Editing a nanobody against a Pirellulales BON domain-containing protein

The target is a BON domain-containing protein from Pirellulales: MNPSMERTGTISSNRVAEAARARLRNHPHPPIQEISCECDTEGRLVLRGRLPSYYLKQLAQTAVARLPGVEQVLNETEVVRRTV

The starting nanobody, numbered sequentially rather than by an antibody scheme, is: DVQLVESGGGLVQPGGSLRLSCAASGRTSSIFAMGWFRQAPGKEREFVVAIFSNGDTDDAVSLEGRFTISRDNAKNTVYLQINSLRPEDTAVYYCASLTYNPVAVDPSKSFKEYWGQGTLVTVSS

Every structure and every statement about binding here comes from computation, not experiment.

The first design makes the edits T99V and V105S in the binder's CDR3 loop, and predicted affinity rises. Neither position has a lasting contact with the target before or after. The new contact appears elsewhere, between binder framework residue V61 and target R81. Exchanging polar and nonpolar side chains may alter the loop's shape and how the nanobody sits, but the contacts do not show which edit matters. Both are carried forward in the best design so far.

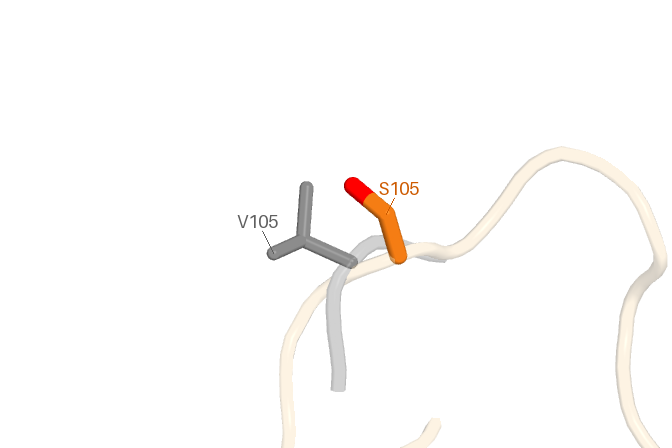
V105S, with the old side chain in gray and the new one in orange; target residues, blue in close-ups, are too distant to appear here. In every panel, a dashed line is a polar contact in that particular model; the discussion ignores those that don't recur across predictions.

K109Y and S110W, neighbors in CDR3, bring a large predicted loss. Beforehand, binder K109 only grazes target T62, and binder S110 grazes target T62 and R66. With the aromatic replacements, the nanobody can no longer be placed reliably on the target, so there are no new contacts to read. This edge of the interface may lack room for two bulky rings. Both edits are dropped.

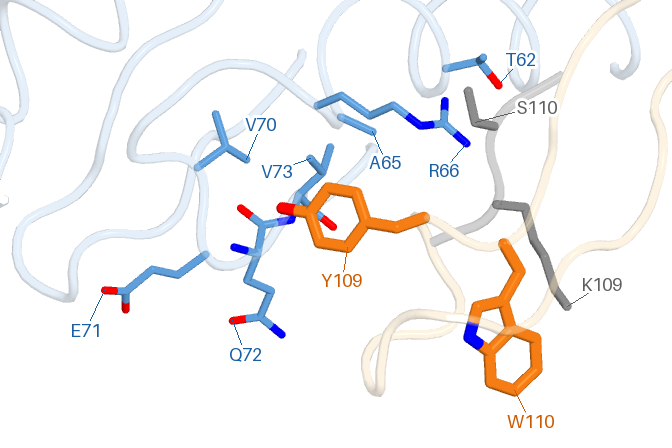
K109Y and S110W beside target residues including T62, A65 and R66.

Pairing D58Y in CDR2 with E113D in CDR3 is predicted to destabilize the complex greatly. In the best design so far, binder D58 lies against target S53 and Y54 and hydrogen bonds to the backbone of target Y54 and Y55. Binder E113 hydrogen bonds to target H29 and Y55. The edited complex has no dependable structure. Tyrosine removes a carboxylate suited to backbone NH groups, and aspartate has less reach than glutamate, so either edit could break a polar anchor. Neither is kept.

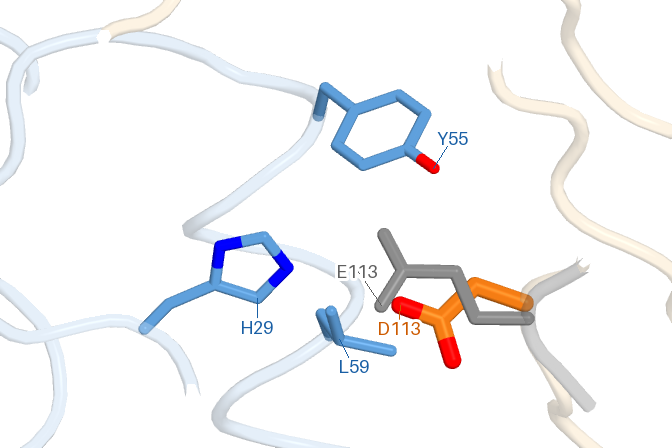
E113D overlaid on the earlier design's pose, with target H29, Y55 and L59.

The next design combines F32Q in CDR1 with L98I and S110Y in CDR3, and its predicted affinity is much lower. Before the edits, binder F32 rests against target Q58, binder L98 against target Y55 and L59, and binder S110 is marginal. Afterward the binding geometry is uncertain. Glutamine gives up a flat hydrophobic face, isoleucine moves a branch closer to the backbone, and tyrosine adds bulk. Any of these could spoil the fit, and all are discarded.

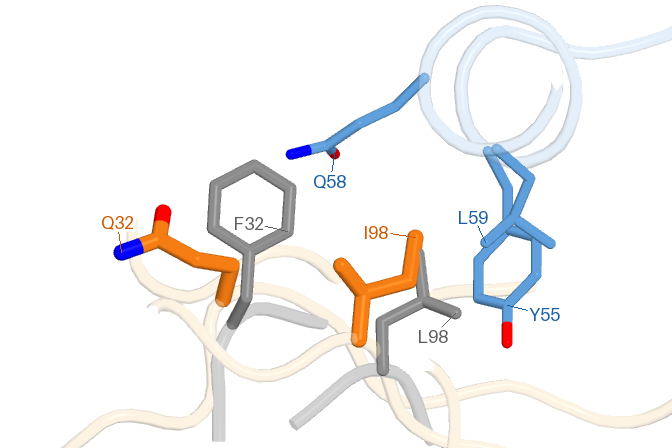
L98I and F32Q with target Y55, Q58 and L59.

With A50F in CDR2 and K109H and F111W in CDR3, predicted affinity falls sharply. The small binder A50 sits against target Y55, while binder F111 meets target Q58 and binder K109 brushes target T62. No trustworthy arrangement emerges for the edited design, which is set aside. A phenyl ring in place of the alanine plausibly crowds target Y55, although the larger ring at binder position 111 could also be at fault.

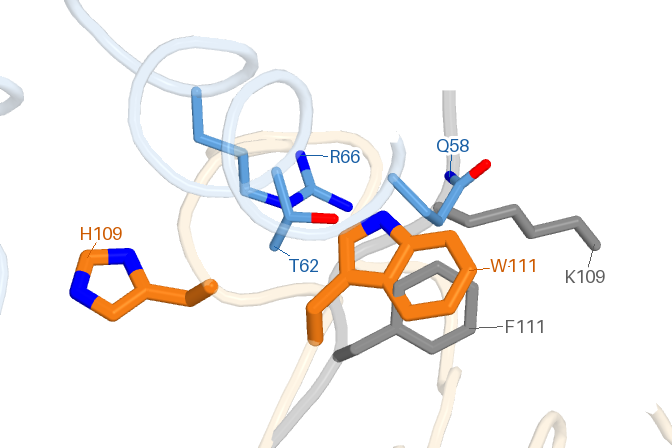
F111W and K109H superimposed on the earlier design's pose, near target Q58, T62 and R66.

Two CDR3 edits, S97A and S105G, together give a large predicted loss. Binder S97 has only a glancing contact with target Y55, and binder S105 has no persistent one, so the contacts do not explain why the modelled complex becomes unreliable. The lost hydroxyl groups or the flexibility of glycine might unsettle the loop. Both serines stay.

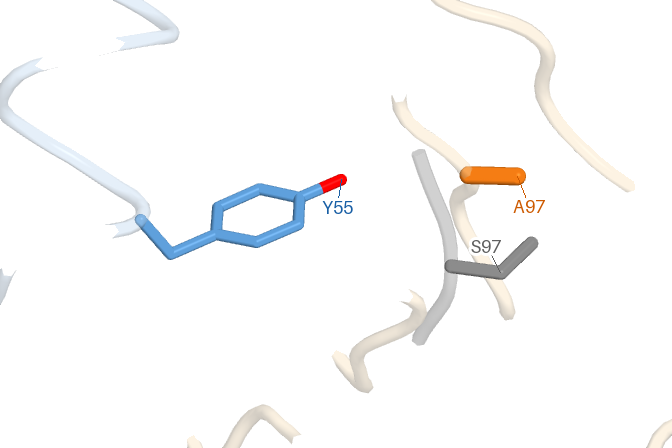
S97A next to target Y55.

Predicted affinity drops steeply with L98V, A104L and S108G, all in CDR3. Binder L98 normally fits against target Y55 and L59. Binder A104 is just within reach of target R66, as binder S108 is of target Q61 and A65. The new contacts cannot be established. Valine may be too short to fill the leucine's place, though the other edits could equally disturb the loop. None is carried forward.

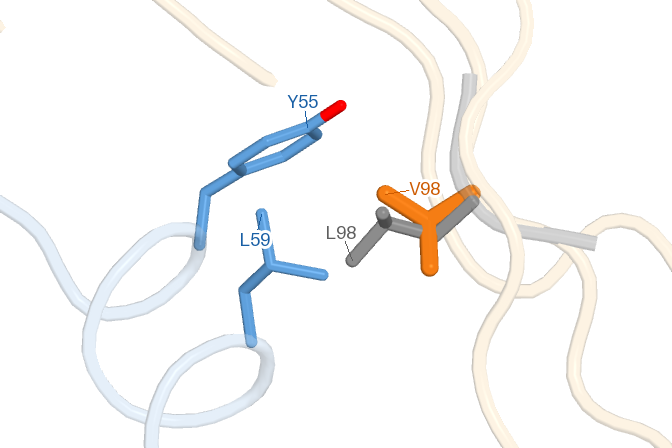
L98V placed on the earlier design's pose, with target Y55 and L59.

A design carrying A50V, A104L and S108P is predicted to destabilize the complex severely. Of these binder positions, only A50 has a substantial contact beforehand, with target Y55. A branched valine may not fit there, and proline restricts the CDR3 backbone. With no credible placement of the edited nanobody, these explanations cannot be separated, and the best design so far is unchanged.

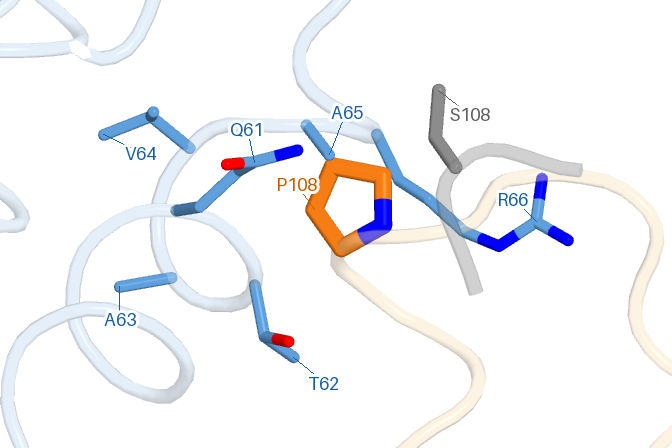
S108P overlaid on the earlier design's pose, along target Q61 through R66.

A50Y in CDR2 and K109P in CDR3 leave predicted affinity far lower. They replace the binder's methyl group beside target Y55 and its lysine at the fringe of target T62, and the resulting complex is poorly defined. Phenylalanine, valine and tyrosine at binder position 50 all accompany large predicted losses. That suggests a tight space, although none of them is tested alone. This pair is dropped.

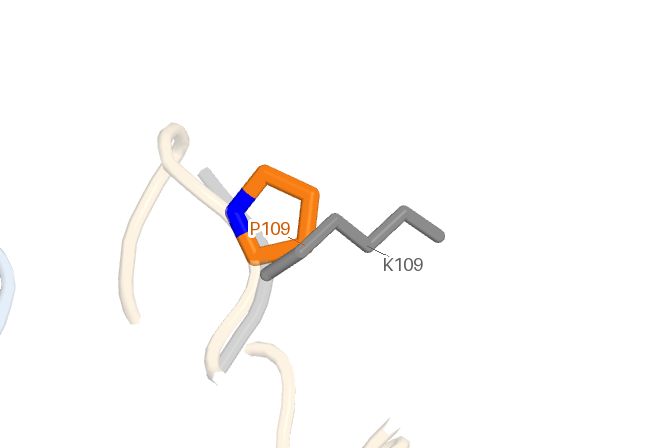
K109P on the earlier design's pose, with no target residue near enough to draw.

Combining A33Y in CDR1 with L98F in CDR3 produces a large predicted loss. Binder A33 and L98 both touch target Y55, and the leucine also reaches target L59. Where the edited nanobody would sit is unclear. The side chains around target Y55 probably fit closely already, leaving little room for extra rings. The alanine and leucine remain.

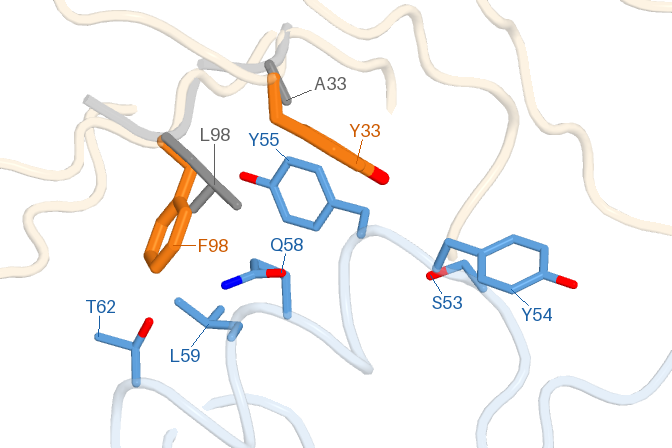
L98F and A33Y superimposed on the earlier design's pose, with target residues including Y54, Y55, Q58 and L59.

When CDR3 takes L98R and S105I, predicted affinity falls a long way. Arginine puts a charge where binder L98 makes nonpolar contact with target Y55 and L59, whereas binder S105 has no regular partner on the target. The arginine is therefore the likelier cause, but no reliable structure is available to support that inference. Neither edit is retained.

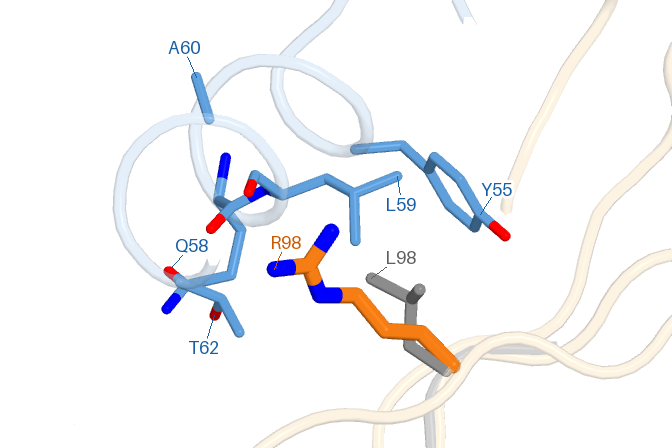
L98R placed on the earlier design's pose, among target residues including Y55, Q58 and L59.

A96F and K109Y, also in CDR3, are predicted to destabilize the complex substantially. The original contacts are faint, binder A96 with target Y55 and binder K109 with target T62, and they say little about why the edited design has no well-defined binding position. A large ring at the base of CDR3 might displace neighboring binder side chains. The design is set aside.

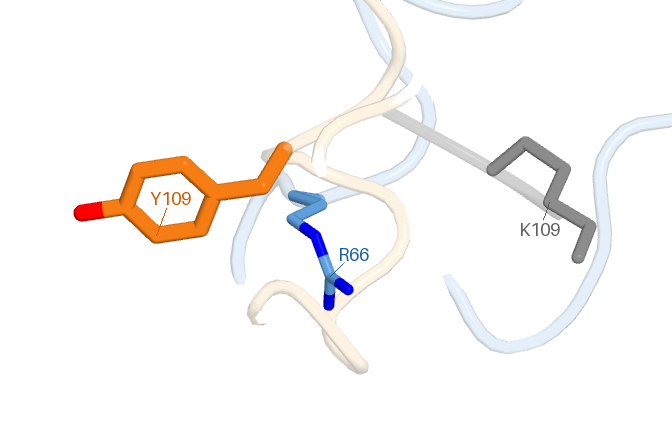
K109Y overlaid on the earlier design's pose, near target R66.

The next design combines F52M in CDR2 with Y100P and V103L in CDR3, and its predicted affinity is higher. Binder M52 lies against target Y54 and Y55, as the phenylalanine does, but with a more flexible side chain. Binder position 100 stays out of regular contact. Binder L103 gains a hydrogen bond to target R66 through its own backbone, which points to a shift in the loop more than a need for leucine.

Contacts also change away from the edits. Binder D59 now meets target R82 and forms a salt bridge with it, binder F47 exchanges target Y55 for P52, and binder D58 loses its hydrogen bond to the backbone of target Y55. The predicted gain may come from this overall resettling, and no single edit can be credited. All three join the best design so far.

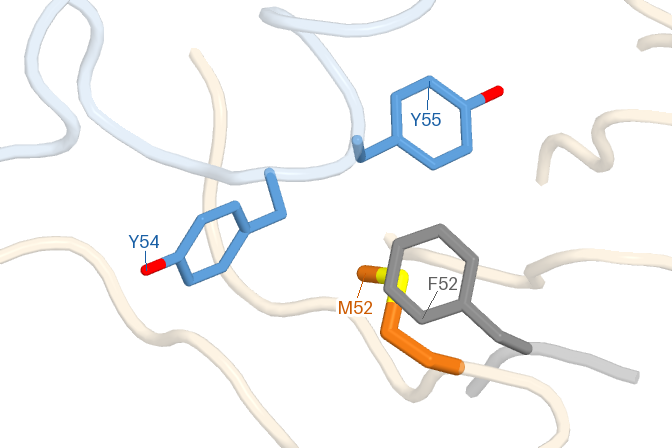
F52M beside target Y54 and Y55.

D58E in CDR2 and S108T in CDR3 are predicted to stabilize the complex. Going in, binder D58 has a hydrogen bond to the backbone of target Y54 and a salt bridge to target R81. Glutamate gives up the salt bridge but bonds to the backbone of both target Y54 and Y55, while staying against target S53 and Y54. Binder position 108 only skims target Q58 as either residue, and binder M52 loses contact with target Y54. The longer acid plausibly reaches the backbone better, though it is not tested alone. Both edits are carried forward.

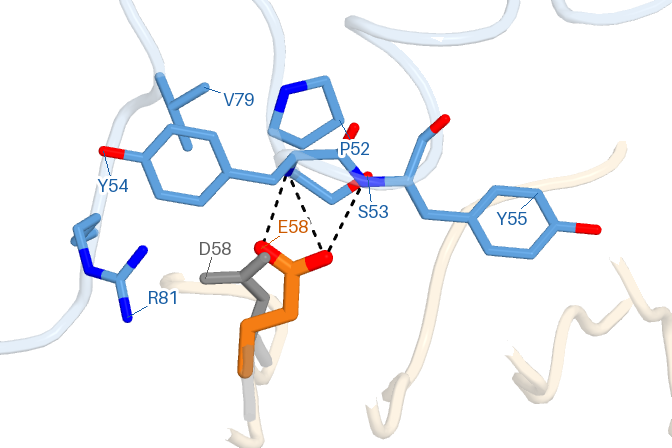
D58E with target residues including S53, Y54, Y55 and R81.

With D59P in CDR2 and F111I in CDR3, predicted affinity falls. Proline loses the contact and salt bridge that binder D59 makes with target R82. Binder I111 touches target Q58 and T62 but lacks the backbone hydrogen bond that F111 makes to that threonine. Binder V61 also parts from target V80. Other contacts appear: binder F47 meets target L56, binder E58 forms a salt bridge with target R81, and binder S110 hydrogen bonds to target R66. These apparently do not make up for what is lost, and the edits are dropped.

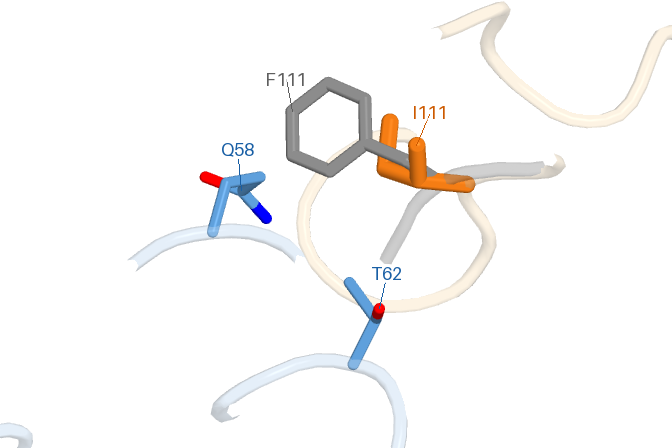
F111I against target Q58 and T62.

T108S and S110G in CDR3 leave predicted affinity essentially unchanged. The restored binder S108 makes a backbone hydrogen bond to target Q61, replacing threonine's slight contact with target Q58. Binder G110 still brushes target T62 but no longer R66. These small changes may offset one another or simply matter little. The best design so far keeps T108 and S110.

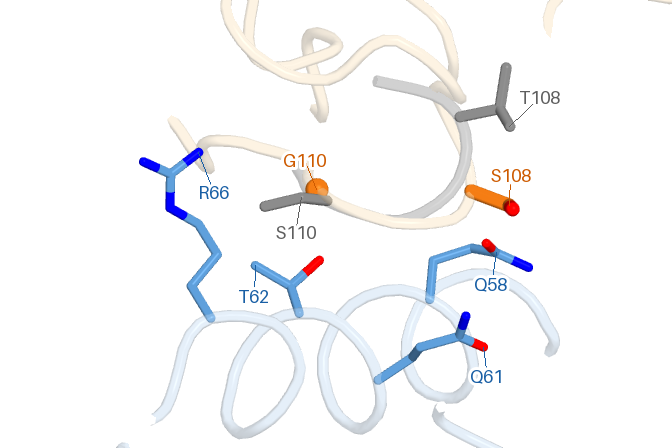
T108S and S110G near target Q58, Q61, T62 and R66.

E58F in CDR2 together with L98N in CDR3 brings a large predicted loss. Phenylalanine cannot accept the hydrogen bonds that binder E58 receives from the backbone of target Y54 and Y55. Asparagine puts a polar amide where binder L98 nestles against target Y55, Q58 and L59. Either change could explain why no convincing complex is modelled, and neither is kept.

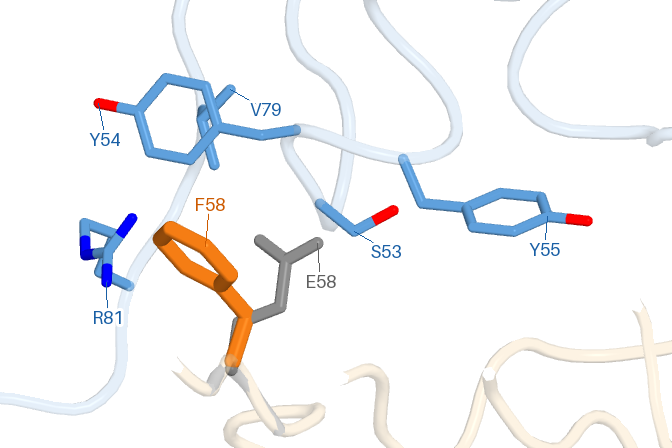
E58F superimposed on the earlier design's pose, with target S53, Y54, Y55, V79 and R81.

The best design overall carries F52M, D58E, T99V, Y100P, V103L, V105S and S108T. Its predicted affinity is far higher than that of the starting nanobody, and its interface is modelled with confidence. Its sequence is: DVQLVESGGGLVQPGGSLRLSCAASGRTSSIFAMGWFRQAPGKEREFVVAIMSNGDTEDAVSLEGRFTISRDNAKNTVYLQINSLRPEDTAVYYCASLVPNPLASDPTKSFKEYWGQGTLVTVSS

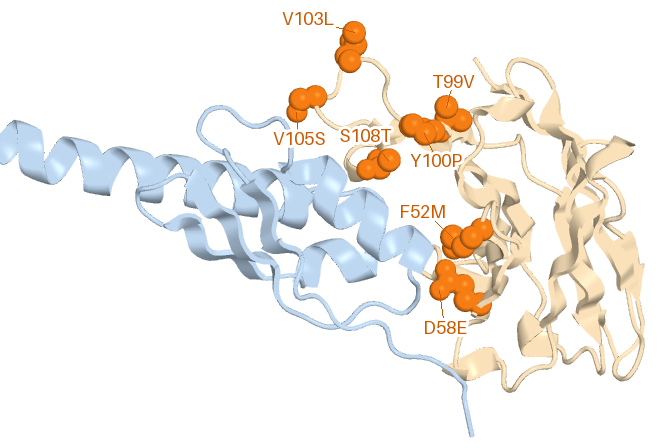
The whole final complex, with the target in pale blue, the binder in pale orange and the side chains that differ from the start as orange spheres.

The predictions favor a binder that fits closely around target Y55. That means small side chains at binder positions 33 and 50, hydrophobic ones at F37 and M52, and a leucine at 98 that also reaches target Q58 and L59. Binder F32 and F111 lie against target Q58, and the backbone of F111 bonds to target T62. The framework contributes too, although it is never edited: binder F37 and W115 meet target H29, F47 meets target P52 and S53, and V61 meets target V80 through R82.

Around this core, the predictions favor acidic binder side chains with the reach to meet specific partners: E58 for the backbone of target Y54 and Y55, E113 for target H29 and Y55, and D59 for target R82. Binder positions 99, 100, 103 and 105 make little direct contact, yet edits there feature in predicted gains, possibly through loop shape.

The predictions disfavor designs that enlarge binder A33 or A50, replace L98, remove the acid at 58 or 59, shorten E113, or put rings at 109 and 110. Because every design changes several residues at once, these cautions describe patterns across combinations and are not proven effects of single edits.